Designing a nanobody against a Methanoculleus UPF0033 protein

The target was a UPF0033 domain-containing protein from Methanoculleus, possibly one domain of a longer chain. Its site comprised a helix face, neighbouring strands and adjoining loops.

Target sequence: MYADLTADCIGACEAPMLIVKEMFGRLKKGQVLQVETDKPGVVQDVTSWAESQGFSIEEQLKNAGVTTLYIRKTAEWSEEQEKTVQTAEQRR

Starting nanobody: QVQLVESGGGLVQAGGSLRLSCAASGAIDDLYQMTWFRQAPGKEREFVAAVNLLVNVKTYLPSVKGRFTISRDNAKNTVYLQMSSLKPEDTAVYYCGGTNGPFGFREEDVDYWGQGTQVTVSS

Folding the sequences together gives this model.
């Protein structure tokens, strides 16, 4: 599957969530991030966060101990926008 | 302050390979990400690859994924871009960038730039 941006978290890579979030901030709505990792914890963290934001897990493939995720940005999202919504909700 | 020095550019035929190096010196403790960008004549500088120095996530422009590999040598504070299966459209000045924060995927996010090294791929 085609991806617009890719992240490789294989080997000495750990806990990539801040980077994944920044990459989604760079993507336009409808674009796809590919994440490759050999760590089940990274798979869980990335998919849980993506689902919590309403993004679509388009594919999840496993080959030779490496999981490849394709995640589509299905709504407008940015880290700036997320902070603004959280602040507004706290002021109620 | 961080100084970045690129090397390894040159002229290569299509299908060929080239390895770029970027050596970092100075106040490198503040450096969280090293990146490669490129700029073809008449175009904007575009992101090519990055490695986050804290968590080792590697990021690539999709058109180079599988052809280019970013790697690092921590002992030398050097990052490499191994370029394979080169195409004429890869012709550009390649710039090494460094960031003080973990979020350096856009030109405006980069805090330190190298001088650039020319890569020319002939057909």
């Amino acid at each position: 599957m085609y991806a617009d941006l890719t992240a490789d978290c294989i080997g000495a890579c750990e806990a990539p969530m801040l980077i994944v979030k920044e990459m989604f901030g760079r993507l336009k709505k409808g674009q796809v991030l590919q994440v490759e990792t050999d760590k089940p914890g990274v798979v869980q963290d990335v998919t849980s966060w993506a689902e919590s934001q309403g993004f679509s897990i388009e594919e999840q493939l496993k080959n030779a101990g490496v999981t490849t995720l394709y995640i589509r940005k299905t709504a407008e999202w940015s880290e700036e926008q997320e902070k603004t919504v959280q602040t507004a909700e706290q002021r109620r | 302050q961080v100084q970045l020095v690129e090397s390894g550019g040159g002229l290569v035929q299509a299908g060929g390979s080239l390895r770029l190096s970027c050596a970092a010196s100075g106040a490198i403790d503040d450096l969280y990400q090293m990146t490669w960008f490129r700029q073809a004549p008449g175009k904007e500088r575009e992101f090519v690859a990055a490695v986050n120095l804290l968590v080792n996530v590697k990021t690539y422009l999709p058109s180079v994924k599988g052809r280019f590999t970013i790697s690092r040598d921590n002992a030398k504070n050097t990052v490499y871009l191994q370029m394979s299966s080169l195409k004429p459209e890869d012709t550009a000045v390649y710039y090494c960038g460094g960031t003080n924060g973990p979020f350096g995927f856009r030109e405006e996010d980069v805090d330190y730039w190298g001088q650039g090294t020319q890569v020319t791929v002939s057909s």

Residues are numbered sequentially along each chain, not by an antibody scheme. Every structure and outcome here was computed, and none was measured in an assay.

Initially, the binder's CDR2 ran alongside target residues Thr6 to Glu14, making backbone hydrogen bonds. In CDR3, Phe103 and Phe105 lay against the target helix bearing Glu22, Met23 and Arg26.

The first candidate combined G104A, R106E and D109E in CDR3, and the binder ended up with much better predicted binding. Asp109 had made no lasting contact, whereas the longer Glu109 formed a salt bridge with target Arg26. Glu106 only grazed Arg26, as Arg106 had, but may have relieved charge repulsion; Ala104 made no stable contact. A hydrogen bond to target Thr6 also shifted from binder Tyr60 to Thr59. No mutation could be credited alone, and all three entered the parent sequence.

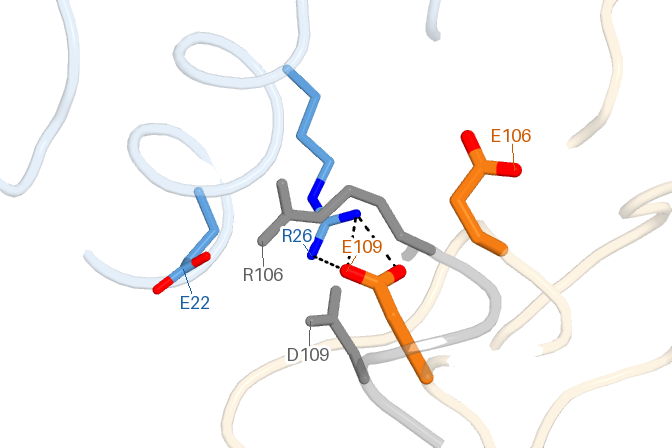
D109E and R106E are shown near target Glu22 and Arg26, with old side chains gray, new ones orange and target residues blue. The close-ups each come from a single predicted structure, whose polar contacts are dashed; only those that persist from model to model count as bonds in the text.

With K58P in CDR2, the modelled association seemed to deteriorate sharply. Lys58 had rested against target Asp8 and shared a backbone hydrogen bond with it. Proline lacks an amide hydrogen and restricts the backbone, which may explain why no reliable complex emerged.

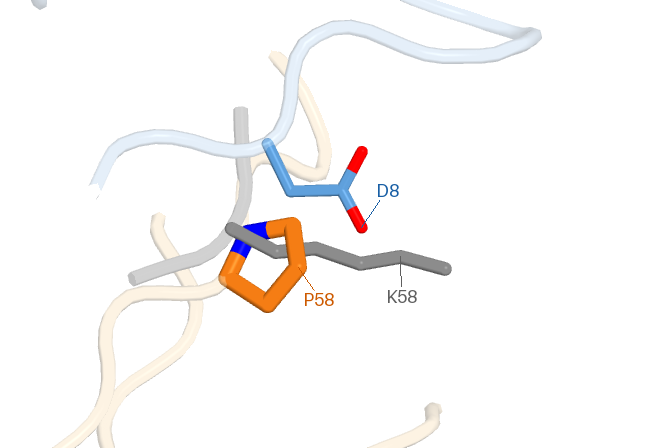
K58P is shown beside target Asp8.

With N56D, T59K and F105Q, predicted binding came out much weaker than for the parent sequence. The original residues had touched target Cys13, Thr6, Met23 and Arg26. Charged or polar replacements may have suited the nonpolar parts of this surface poorly, but their placement was uncertain.

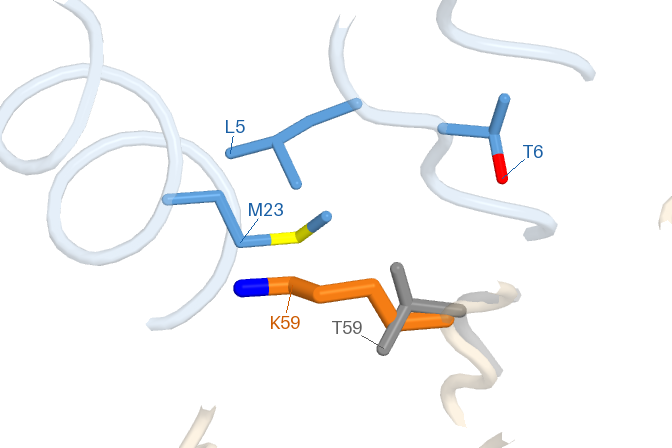
T59K, overlaid on the parent pose, is shown with target Leu5, Thr6 and Met23.

For V55Y, N56G and K58L in CDR2, predicted binding moved steeply downward. Tyr55 added contacts with target Glu14, Ala15 and Leu18, and Leu58 kept the backbone bond to Asp8. However, Gly56 only brushed target Cys13, where asparagine had rested, and binder Thr59 lost its bond to Thr6. Those losses may have outweighed the added surface.

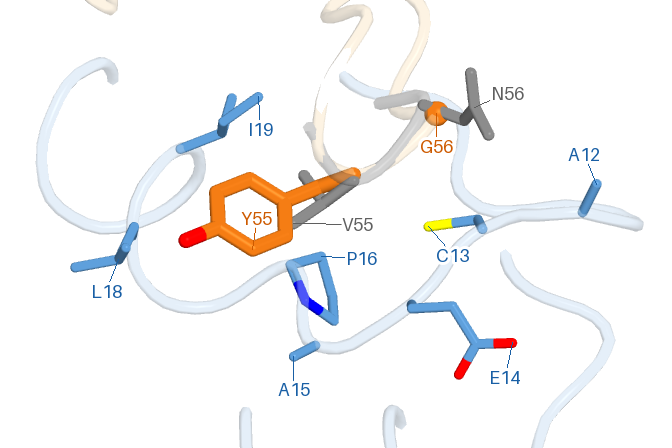
V55Y and N56G are shown along the target stretch from Ala12 to Ile19.

The computed effect of V55F, N56G and K58P was a large reduction in binding. No dependable pose remained to show whether the backbone bonds to target Glu14 and Asp8 survived. K58P had been damaging alone, so little could be inferred about its companions.

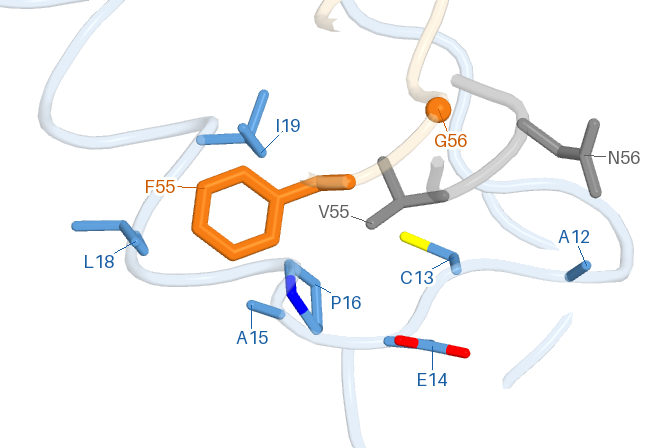
V55F and N56G are shown near target Cys13, Glu14, Leu18 and Ile19.

T59L left the binder with far worse predicted binding. Leucine kept the contact with target Met23 and reached Ala7 and Ile19, but gave up threonine's hydrogen bond to the Thr6 backbone. Although binder Tyr60 regained its bond there, Asn56 lost contact with target Cys13 and Val57 with Ala7. The larger side chain probably disturbed the seating of CDR2.

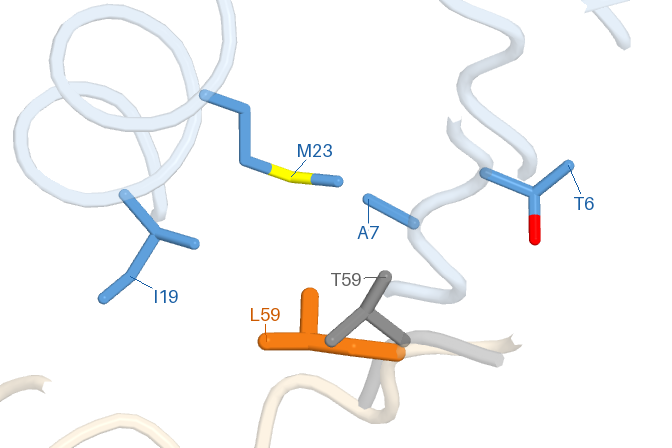
T59L is shown among target Thr6, Ala7, Ile19 and Met23.

With F103Y in CDR3, the modelled association appeared to weaken greatly. Tyrosine retained the contacts with target Ile19 and Glu22 and added Met23, but the backbone hydrogen bond to Arg26 disappeared. Accommodating the hydroxyl may have shifted the loop unfavourably.

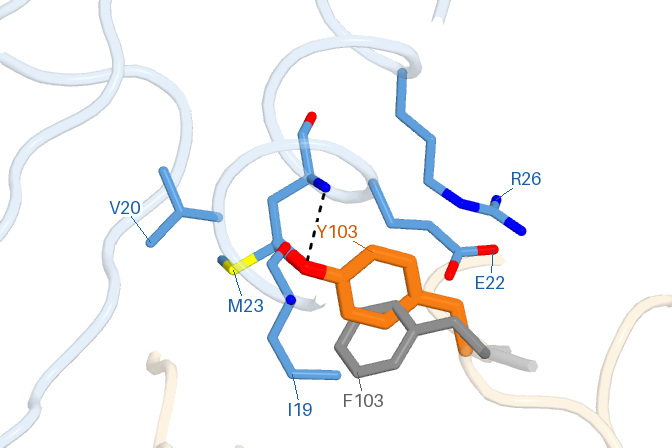
F103Y is shown against target Ile19, Glu22, Met23 and Arg26.

With N56D, F103Y and F105W, computed binding came out far below that of the parent sequence. Both phenylalanines on the target helix had been enlarged, and a charge introduced beside target Cys13. Crowding was plausible, though the pose was uncertain and F103Y alone might have sufficed.

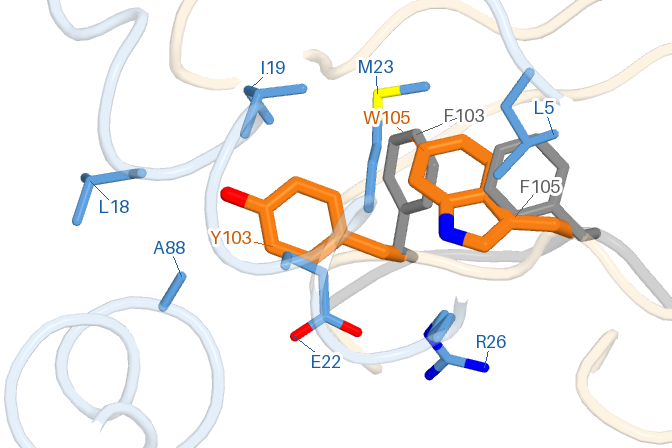
F103Y and F105W are shown with target Leu5, Ile19, Glu22, Met23 and Arg26.

For V57I, F103Y and E109Y, the predicted direction was sharply downward, and no credible complex emerged. Val57 had nestled among target Ala7, Cys13, Pro16 and Ile19, perhaps with little room to spare. Tyr109 lacked the charge to pair with target Arg26, and F103Y again confounded the comparison.

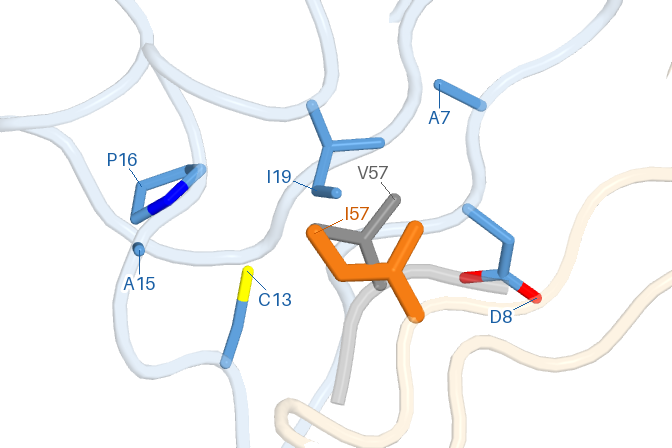
V57I is shown among target Ala7, Cys13, Pro16 and Ile19.

The effect of V57T, K58R and F103G was a severe reduction in predicted binding. Threonine brought a hydroxyl to valine's nonpolar niche, and glycine removed the ring from target Ile19 and Glu22, while arginine preserved the charge beside Asp8. Lost hydrophobic contact was a possible cause, but the geometry remained unresolved.

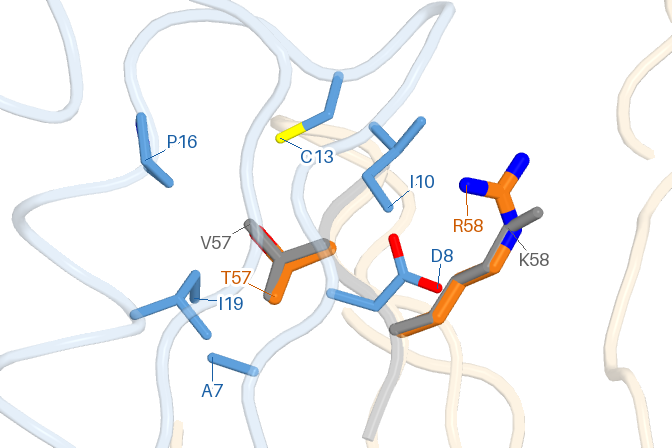
V57T and K58R, overlaid on the parent pose, are shown with target Ala7, Asp8, Cys13 and Ile19.

After E109S, the binder was expected to bind much worse and could not be placed reliably. Short, neutral serine could not reproduce glutamate's salt bridge with target Arg26. This single mutation suggested that the charge pair helped anchor CDR3.

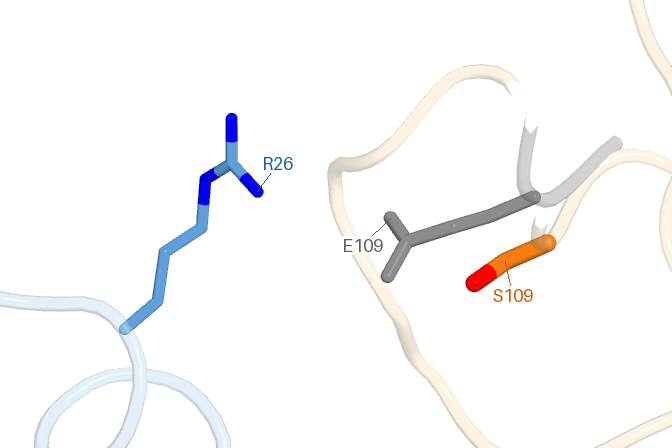
E109S is shown near target Arg26.

With N52I, V57R and E106S, the predicted association deteriorated markedly, leaving no trustworthy pose. In CDR2, Asn52 had touched target Ile19, while Glu106 in CDR3 had only skimmed Arg26. A long, charged arginine in valine's small niche was a likely difficulty, although it was not tested alone.

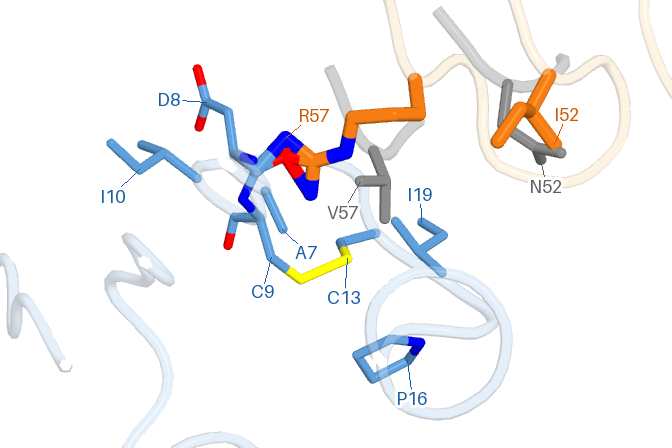
V57R and N52I are shown near target Ala7, Cys13, Pro16 and Ile19.

With K58V, F105H and E109R, modelled binding came out much weaker than for the parent sequence. Arg109 would be expected to repel its former partner, target Arg26, and histidine offered Met23 a more polar ring. Without a dependable pose, these effects could not be separated from the loss of lysine beside target Asp8.

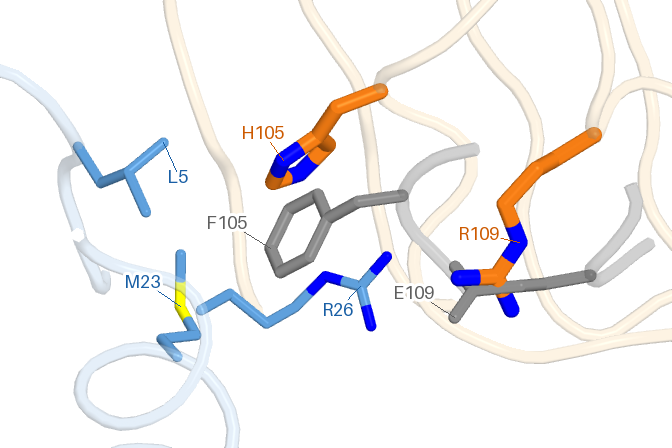
F105H and E109R are shown with target Leu5, Met23 and Arg26.

For N52V, F103Y and F105L, predicted binding fell steeply. All three positions had contacted the target helix, between Ile19 and Arg26, and their new arrangement was uncertain. The presence of F103Y prevented a verdict on the other mutations.

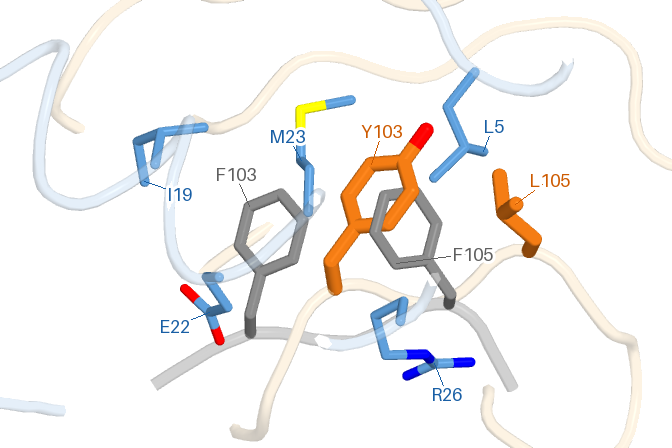
F103Y and F105L are shown with target Leu5, Ile19, Glu22, Met23 and Arg26.

The effect of F105L alone was an improvement in predicted binding. Leucine kept the contact with target Arg26 and exchanged Met23 for Leu5, while binder Phe103 now also leaned on Arg26. The smaller, branched side chain apparently let CDR3 fit better between strand and helix. F105L joined the parent sequence.

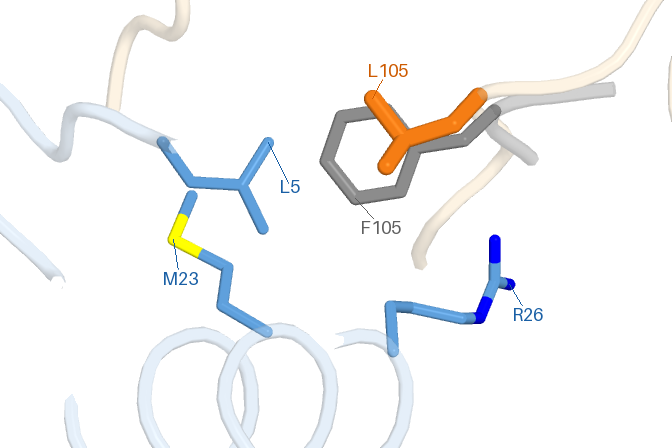
F105L is shown among target Leu5, Met23 and Arg26.

With V55Y, P102R and F103V, the binder was predicted to bind about as well as before. Tyr55 reached target Leu18 and Ile19. In CDR3, Arg102 formed a salt bridge with target Glu22, which proline had scarcely touched, and Val103 preserved phenylalanine's contacts. The added interactions brought no net gain, and the parent sequence was kept.

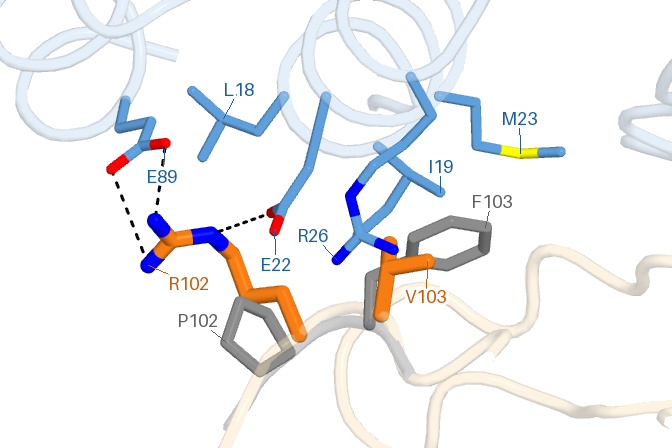
F103V and P102R are shown with target Leu18, Ile19, Glu22, Met23 and Arg26.

With V55Y, N56G and P102R, the modelled association seemed to improve. Tyr55 kept the backbone bond to target Glu14 and covered Ala15, Leu18 and Ile19. Gly56 made only glancing contacts and Arg102 no persistent ones, but Tyr32 in CDR1 now touched target Ile19 and hydrogen-bonded to Glu22. Broader coverage of the helix may have helped. V55Y and N56G had fared badly alongside K58L before F105L was adopted, so their value apparently depended on context. All three mutations were carried forward.

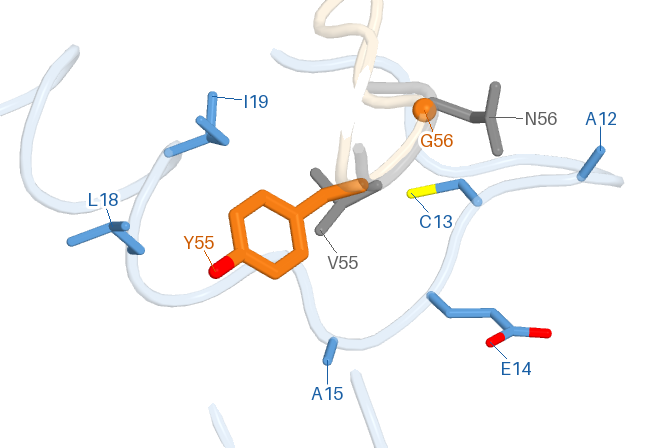
V55Y and N56G are shown near target Cys13, Glu14, Ala15, Leu18 and Ile19.

With D30S, F103V and E108D, predicted binding came out about equal to that of the parent sequence, which was retained. Positions 30 in CDR1 and 108 in CDR3 made no lasting contact before or after. Val103 lost target Ile19 but gained a backbone bond to Arg26. Framework Lys65 paired with target Asp8 and Pro62 gained contacts, while binder Tyr32 lost its bond to Glu22 and Val57 its contact with Cys13. Gains and losses apparently balanced.

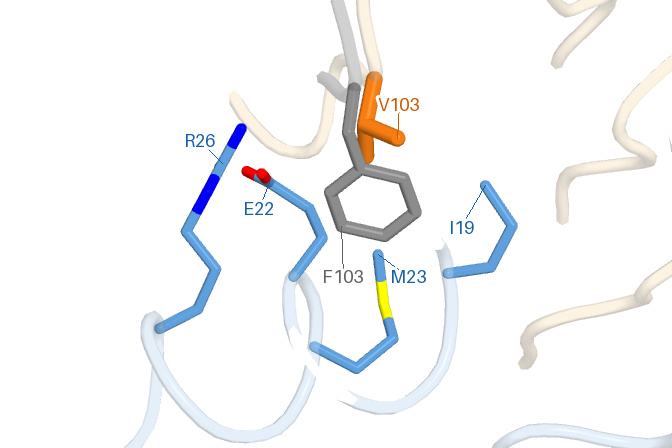
F103V is shown against target Ile19, Glu22, Met23 and Arg26.

The best design therefore carried V55Y, N56G, P102R, G104A, F105L, R106E and D109E. It had a confidently modelled interface and far better predicted binding than the starting nanobody.

Final sequence: QVQLVESGGGLVQAGGSLRLSCAASGAIDDLYQMTWFRQAPGKEREFVAAVNLLYGVKTYLPSVKGRFTISRDNAKNTVYLQMSSLKPEDTAVYYCGGTNGRFALEEEEVDYWGQGTQVTVSS

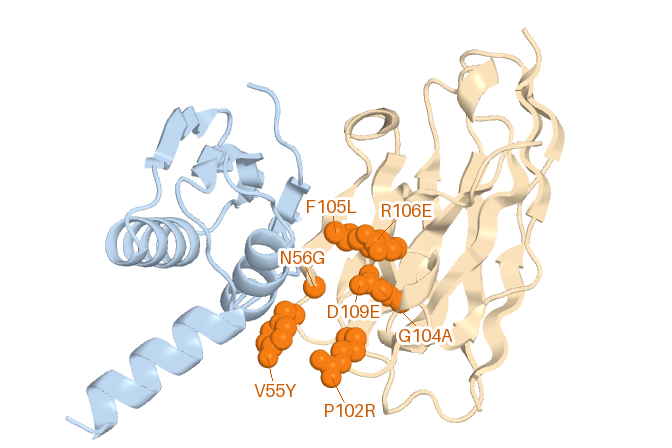
The final complex is shown with the target pale blue, the binder pale orange and the mutated side chains as orange spheres.

The predictions favoured a CDR2 with backbone bonds from positions 55 and 58 to target Glu14 and Asp8, a small nonpolar Val57, and Thr59 bonded to target Thr6. Framework Lys65 supplied a salt bridge to target Glu36. On the target helix, they favoured nonpolar cover from Tyr55, in the right context, and Phe103, with Tyr32 bonded to Glu22. Valine was tolerated at 103 in combinations. Target Arg26 was best served by Leu105 beside it and the negative charge of Glu109.

The clearest mutations to avoid were K58P, T59L, F103Y and E109S, each predicted to be very damaging alone. Larger or polar residues at 57 also fared poorly, though only alongside other mutations. Throughout, added contacts were no guarantee of better predicted binding.